A protein surface that mixes leucines with charged side chains and exposed backbone poses a double problem. A binder must cover the nonpolar groups closely, yet compensate any polar group that it takes away from water. Here that surface belonged to guanylate kinase from an Armatimonadota bacterium, and the binder was a 65-residue miniprotein.

Target sequence: MRGRLVILSGPSAVGKDTLIRRWRDRNPRVERVITCTTRAPREGEVNGKDYYFLSRQEFIKKRESGELLESEPVYTETLYGTPKADVERLLSEGKIAVLNIDVKGAKNIKRQYPDALTVFILPPSLDELRNRLLGRNPNEDPVRVQERLKRAEMEIAESDWYEVRIVNDDIDRAVDQLEAAVS

Starting binder sequence: RKRPKRYRNEFDEADEDLAAIVKILFEKGYVFDENGKLTKYTPLKAEESEEDGKITYTFYVEVEE

Modelled complex:
Amino acid sequence: MRGRLVILSGPSAVGKDTLIRRWRDRNPRVERVITCTTRAPREGEVNGKDYYFLSRQEFIKKRESGELLESEPVYTETLYGTPKADVERLLSEGKIAVLNIDVKGAKNIKRQYPDALTVFILPPSLDELRNRLLGRNPNEDPVRVQERLKRAEMEIAESDWYEVRIVNDDIDRAVDQLEAAVS
Amino acid sequence: RKRPKRYRNEFDEADEDLAAIVKILFEKGYVFDENGKLTKYTPLKAEESEEDGKITYTFYVEVEE
Repeated sequence: MRGRLVILSGPSAVGKDTLIRRWRDRNPRVERVITCTTRAPREGEVNGKDYYFLSRQEFIKKRESGELLESEPVYTETLYGTPKADVERLLSEGKIAVLNIDVKGAKNIKRQYPDALTVFILPPSLDELRNRLLGRNPNEDPVRVQERLKRAEMEIAESDWYEVRIVNDDIDRAVDQLEAAVS
Repeated sequence: RKRPKRYRNEFDEADEDLAAIVKILFEKGYVFDENGKLTKYTPLKAEESEEDGKITYTFYVEVEE
């Protein structure tokens, strides 16, 4: 039986990675799609688990050969892209393939996979929204804070485009909603 | 029976960008309730006031009984 693609978006402050991990713990059919990036790995990140960490040249070669379902414009400083082969493999294995991407990528993938489920994760509380977007470090570069706020604003403004909206106020309740949405 | 309900959120002027995000959420029918939790309602209107370096939004929503 063919699997299901789940496109998951939301501001970085809403705990999407933790939600995906809990969902996998409760449902072994769930797998996170590993995406490609040109940024350097952070300490503790593992190639082929967190991302496929590619040089810019390797990334562009994959794009030109049609191996990416979507990617950032070539002039973007850091490139992210979704590997087509990995998505198709997970679907052929009957998995629930979870793709964590931004709104622009989500719209691109939905056009190619009309049966994909689109899910937007909303912040659980005002305190959590404030803490994660403004930060607790008064020395943080205000340009970075403003960029984070601007991205969150743009993403939330597009949340009605998604088929399902989930408030991640209780992680197990959010997983229950994800399970209901894919059934 | 439908009835109005009010929620108030207050922001320092330095948090103006955060307040904009909260207002967008309200326009989509989400408000932070008295416990600070995000809740879905039918939006009616928002009123803004400013005093002592603080911006207060009063969000009016419709509750169905």

All structures and changes in binding were computed, and none was measured. In the starting model, the binder's helix lay against helical residues of the target, including L129, L149 and I156, while its strands met the stretch from target L122 to L126. Residues numbered above 65 belong to the target, and the others named here belong to the binder. Each round made one or more substitutions in the parent sequence, meaning the best design up to that point, and was judged against it.

The first round made I24V in the binder's helix, which was computed to be favorable. Isoleucine had rested against target E153, I156 and A157, and valine reached the same residues with one carbon fewer. The smaller branched side chain may have fitted more comfortably, although the contacts alone did not explain the gain. V24 was carried forward.

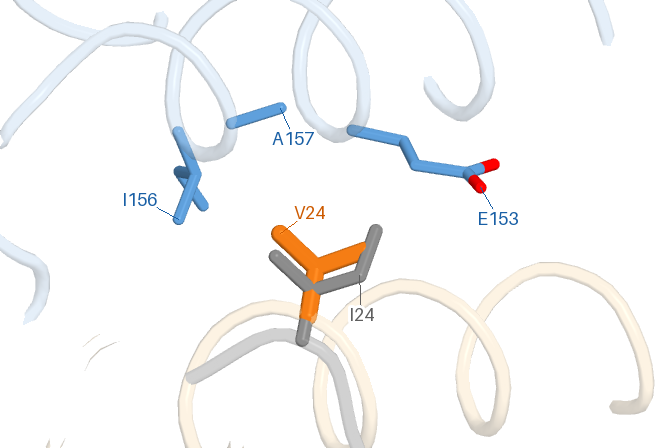
I24V is shown beside target E153, I156 and A157, with the old side chain gray, the new one orange and target residues blue. In every panel, a dashed line is a polar contact in that particular model; a bond that most other predictions lack is treated as absent in the text.

Round two combined I21M, K28Q and L38I, and the variant was far inferior by the score. It could not be placed reliably on the target. In the parent sequence, helix residue I21 touched target L149 and E153, K28 formed a salt bridge with D160, and strand residue L38 lay against L122 and V167. Glutamine lacks the charge for that bridge, but the two changes in hydrophobic shape could also have been responsible. All three were discarded.

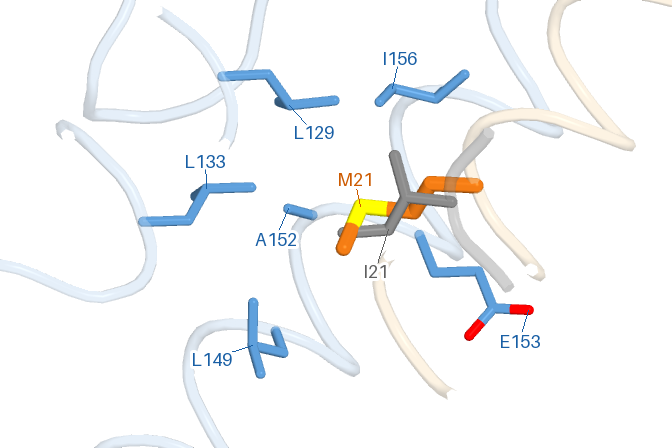
I21M is shown with target L129, L133, L149, A152, E153 and I156.

In round three, V24F was computed to be strongly unfavorable, and valine stayed. No dependable bound arrangement emerged. Since both valine and isoleucine had fitted against target E153, I156 and A157, the likely inference was that a rigid aromatic ring needed more room than the facing helices allowed.

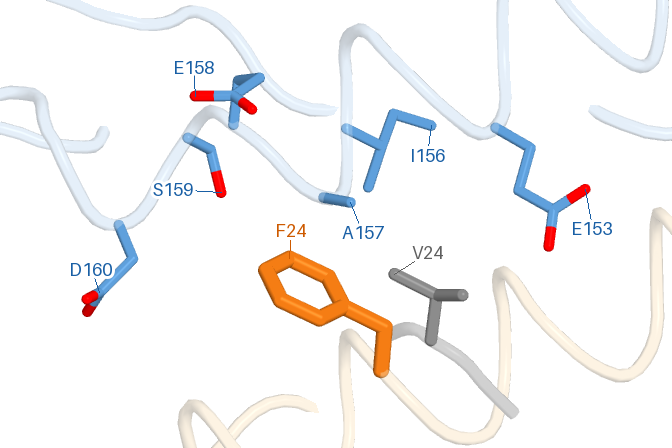
V24F is shown with target E153 and I156 through D160.

F11K, D17Y and K28R followed in round four and together were far inferior by the score. The parent's strand residue F11 had covered target L126, while helix residue D17 touched L149 and paired with K150. The substitutions put a charge in place of the first, removed the charge of the second, and altered the side chain that reached target D160. With no trustworthy model of the complex, these effects could not be separated, and the set was dropped.

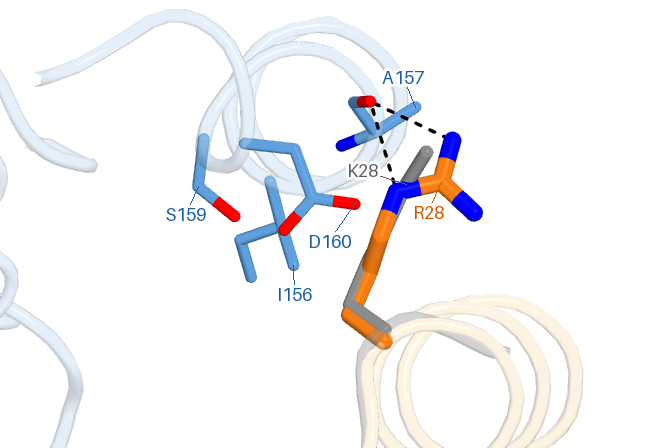
K28R is shown near target I156, A157, S159 and D160.

Round five introduced L18F in the helix, giving a design that was superior by the score. Leucine had contacted target L129 and R130. Phenylalanine kept both and extended to L126, L134 and L149, although binder F11 lost its packing against L126. The broad nonpolar ring probably covered this cluster of leucines more completely, shielding more hydrocarbon from water. F18 joined V24 in the parent sequence.

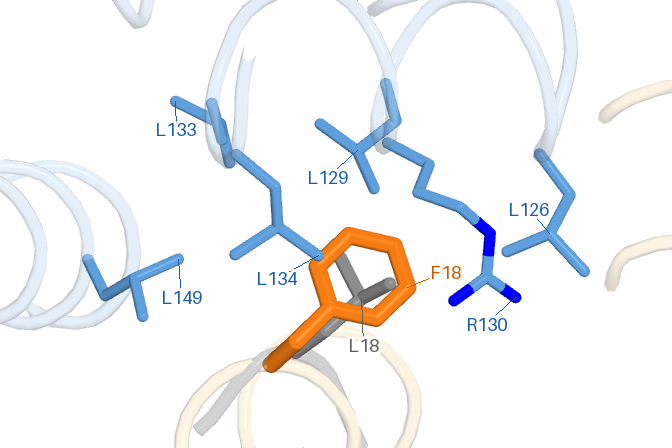
L18F is shown among target L126, L129, R130, L133, L134 and L149.

The helix substitutions of round six, D17S, V22S and V24A, were computed to be highly unfavorable. S17 still touched target L149 but lacked the hydrogen bond that D17 now made to Q146. S22 gave up a marginal contact with L126, and A24 only grazed I156. Binder A20 gained E153 and I21 exchanged L149 for L129, while F18 lost L126 and F32 lost L129. The smaller side chains appeared to have shifted the packing across the interface, and none was kept.

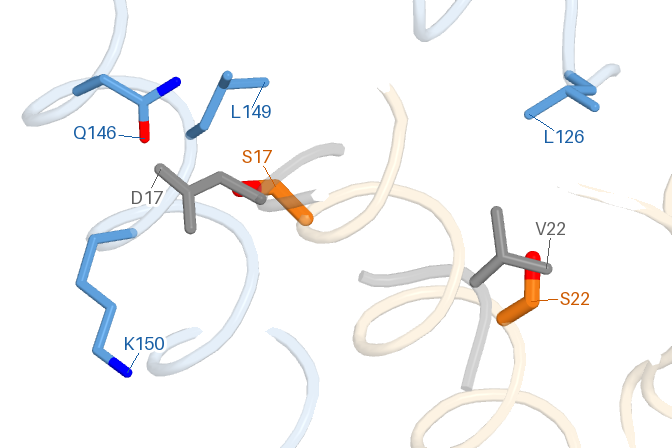
D17S and V22S are shown with target L126, Q146, L149 and K150.

Round seven placed G36N in a binder strand and left the score essentially unchanged. Glycine had made a backbone hydrogen bond with target L126, which asparagine preserved while also leaning on that leucine. A bond between main chains can survive a change of side chain, but the added contact brought no clear predicted benefit, so glycine remained.

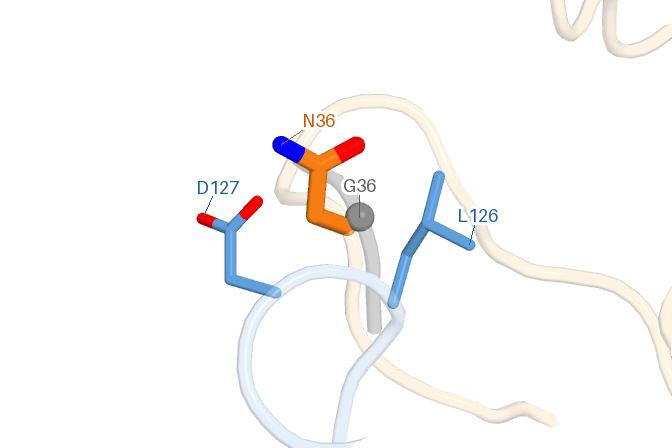
G36N is shown beside target L126 and D127.

In round eight, F18W, Y30F and L38W were together computed to be about neutral. W18 retained target L126, L129 and R130 but lost L134 and L149. On the strands, F30 added F120 and S159 to the tyrosine's contacts with L122 and R165. W38 spread over L122, P124, S125, L126 and V167 and hydrogen-bonded to the backbone of P123 and P124, where leucine had bonded only to P124. Binder L25 also gained L122 and K28 a backbone hydrogen bond to R165, whereas F32 lost L129. Gains and losses may have canceled, and the parent sequence was retained.

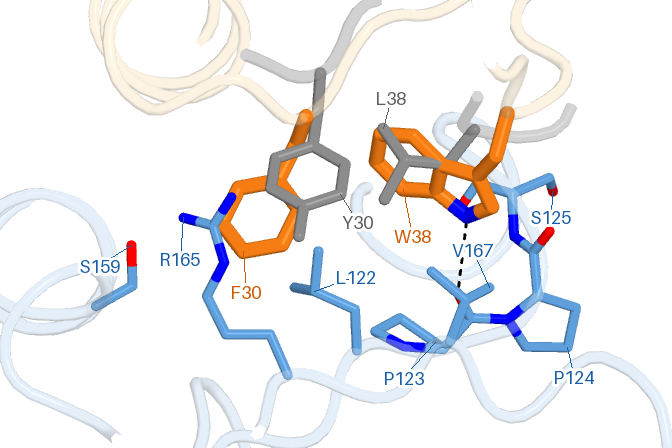
L38W and Y30F are shown with target L122 through S125, S159, R165 and V167.

F18Y, the substitution of round nine, proved far inferior by the score. Tyrosine still met target L126, L129, R130 and L134 and added a hydrogen bond to the L126 backbone, but it no longer reached L149. A hydroxyl is costly to remove from water, and among leucines the new bond may not have repaid that cost or the lost packing. Phenylalanine was kept.

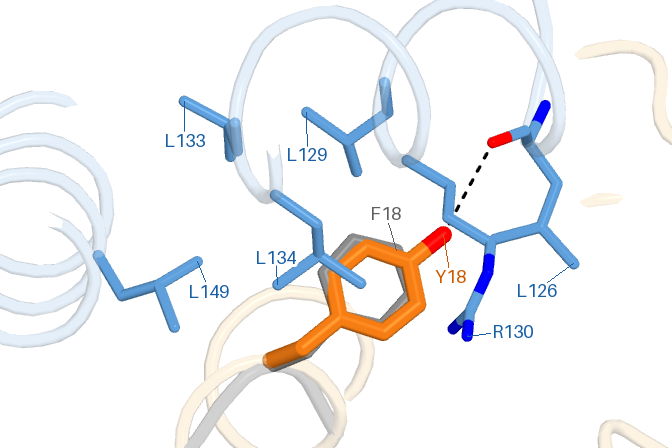
F18Y is shown among target L126, L129, R130, L133, L134 and L149.

Round ten brought A14E, Y41R and S49K, a combination computed to be favorable. Binder positions 14 and 41 lay in loops and position 49 in a strand, and none made a persistent contact with the target before or after. The contacts therefore offered no explanation. The added charges might have influenced the binder's own fold or its longer-range electrostatics, but no single substitution could be credited. All three entered the parent sequence.

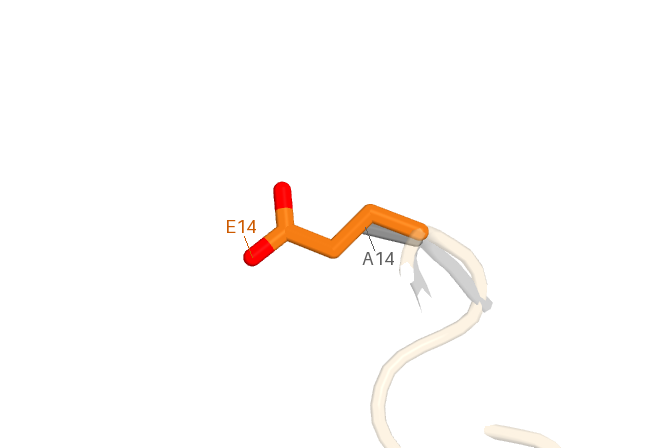
A14E is shown with no target residue near enough to be drawn.

With D17N, F32V and L38A, round eleven gave a strongly unfavorable computed result, and the binder's position became uncertain. In the parent sequence, F32 covered target S125, L126 and L129, and L38 covered L122 and V167. Shortening both removed much nonpolar surface from the strands, a plausible cause, though the side chain that bonded to target Q146 lost its charge at the same time. The variant was set aside.

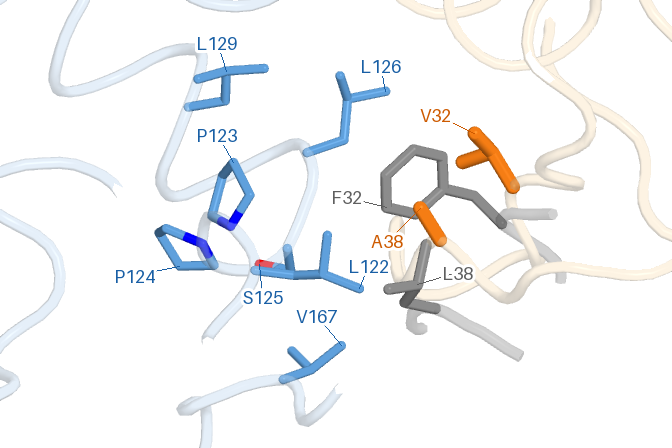
L38A and F32V are shown with target L122 through L126, L129 and V167.

Round twelve made T58I, which was roughly level with the parent sequence by the score. Neither threonine nor isoleucine engaged the target from this strand position. Both branch at the beta carbon and generally suit strands, which may explain the tolerance. T58 was left in place.

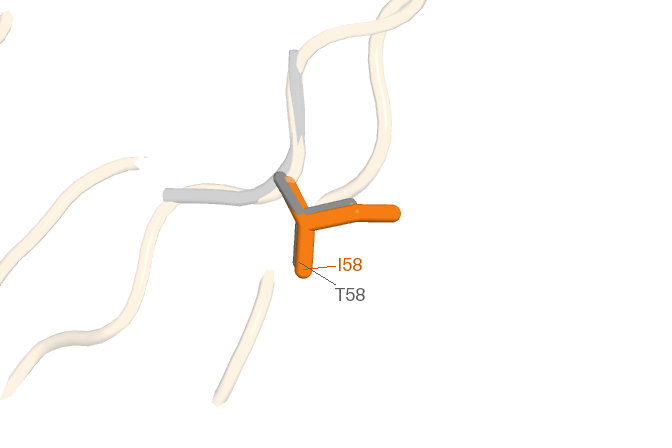
T58I is shown without target residues, as none lies close enough.

The variant of round thirteen carried R6E, D17L and G36N and was inferior by the score. Strand position 6 had no lasting target contact with either charge, and N36 behaved as it had when tested alone. L17 rested against target Q146 and L149 but could not supply the aspartate's hydrogen bond to Q146. That loss was a reasonable suspect, although an indirect effect of the charge reversal could not be excluded. The parent sequence stood.

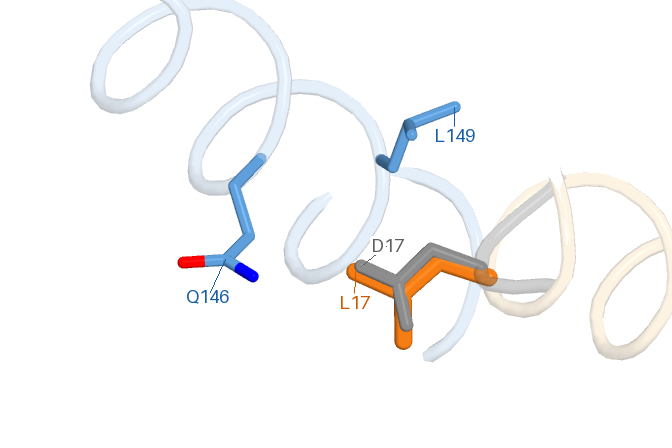
D17L is shown beside target Q146 and L149.

In round fourteen, F11I, I21L and K28R were computed to be markedly unfavorable. I11 lost the phenylalanine's faint contacts with target L126 and R130. L21 kept E153 but left L149 for L129, A152 and I156. R28 preserved the salt bridge to D160 and the hydrogen bond to the A157 backbone, yet no longer packed against D160. Elsewhere, binder F18 lost a contact it had with L133, and L38 lost L122. Substitutions that conserved polarity or charge thus seemed to disturb the fit through shape, and they were rejected.

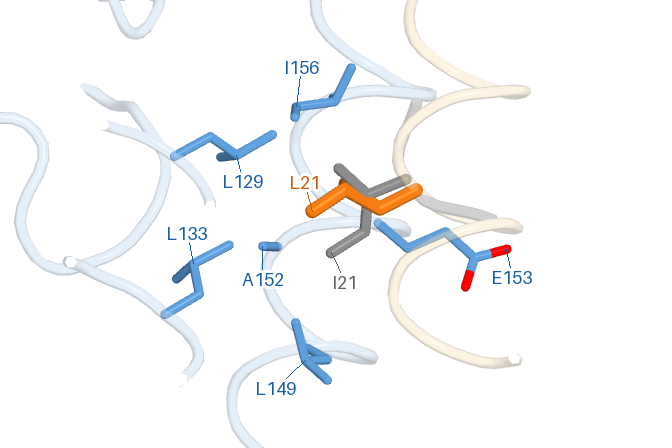
I21L is shown with target L129, L133, L149, A152, E153 and I156.

Round fifteen tested A20G, L25I and F32L, and the result was far inferior by the score, with no reliably modelled complex. In the parent's helix, A20 had brushed target E153 and L25 had met I156. Glycine and isoleucine both favor helices less than the residues they replaced, while leucine offered less surface than F32 to target S125, L126 and L129. A less stable helix, poorer packing or both may have contributed, and nothing was carried forward.

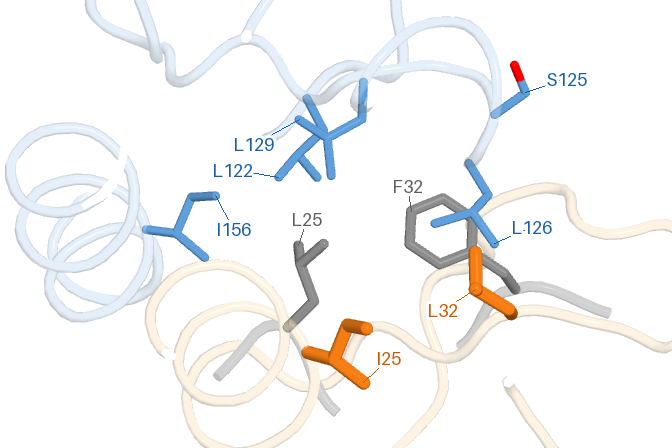
F32L and L25I are shown with target L122, S125, L126, L129 and I156, with the variant laid onto the parent's pose.

N35K, in round sixteen, was computed to make little difference. This binder loop position formed no consistent contact with the target as either asparagine or lysine, so the new charge had no evident partner there. Asparagine was retained.

The best design overall was therefore the one from round ten, containing A14E, L18F, I24V, Y41R and S49K. It was far superior to the starting design by the score, and its interface was predicted with confidence.

Final binder sequence: RKRPKRYRNEFDEEDEDFAAIVKVLFEKGYVFDENGKLTKRTPLKAEEKEEDGKITYTFYVEVEE

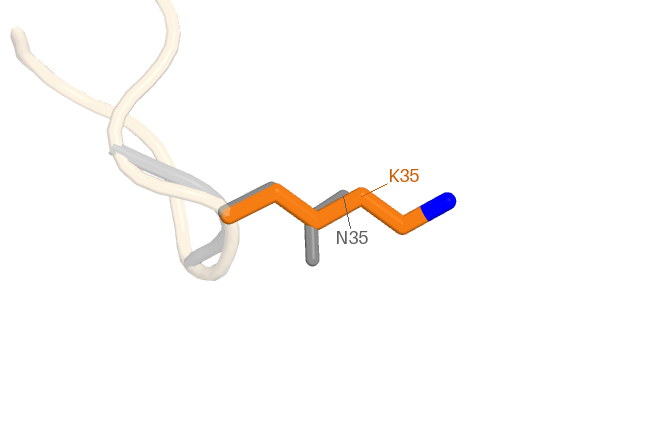
N35K is shown with no target residue close enough to appear.



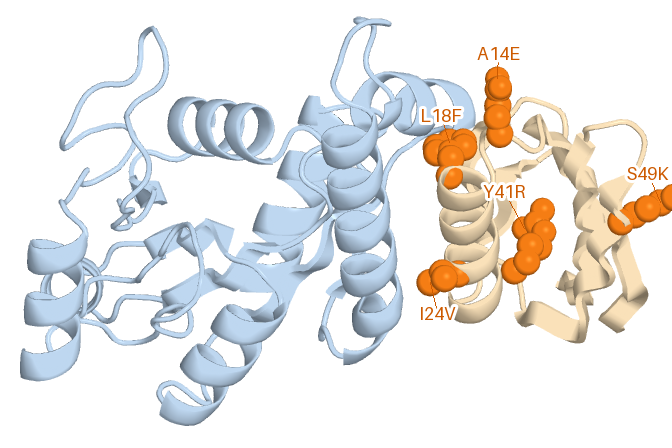
The final complex is shown with the target pale blue, the binder pale orange and side chains that differ from the start as orange spheres.

For this target, the predictions favored a closely fitted nonpolar center with polar partners at its edges. On the binder's helix, that meant phenylalanine at position 18 against target L126, L129, L133, L134 and L149, a compact valine at 24 against E153, I156 and A157, and aliphatic I21 and L25 alongside. At the edges, D17 hydrogen-bonded to target Q146 and K28 paired with D160. On the strands, aromatic Y30 and F32 and aliphatic L38 covered the region around target L122 and L126, while the backbones of G36 and L38 bonded to L126 and P124.

The predictions most clearly disfavored a ring hydroxyl at binder position 18 and an aromatic ring at 24. They also argued against replacing D17, I21 or K28 and against shrinking F32 or L38, although that evidence came only from combined substitutions. Additional contacts or hydrogen bonds were not in themselves enough to improve predicted binding.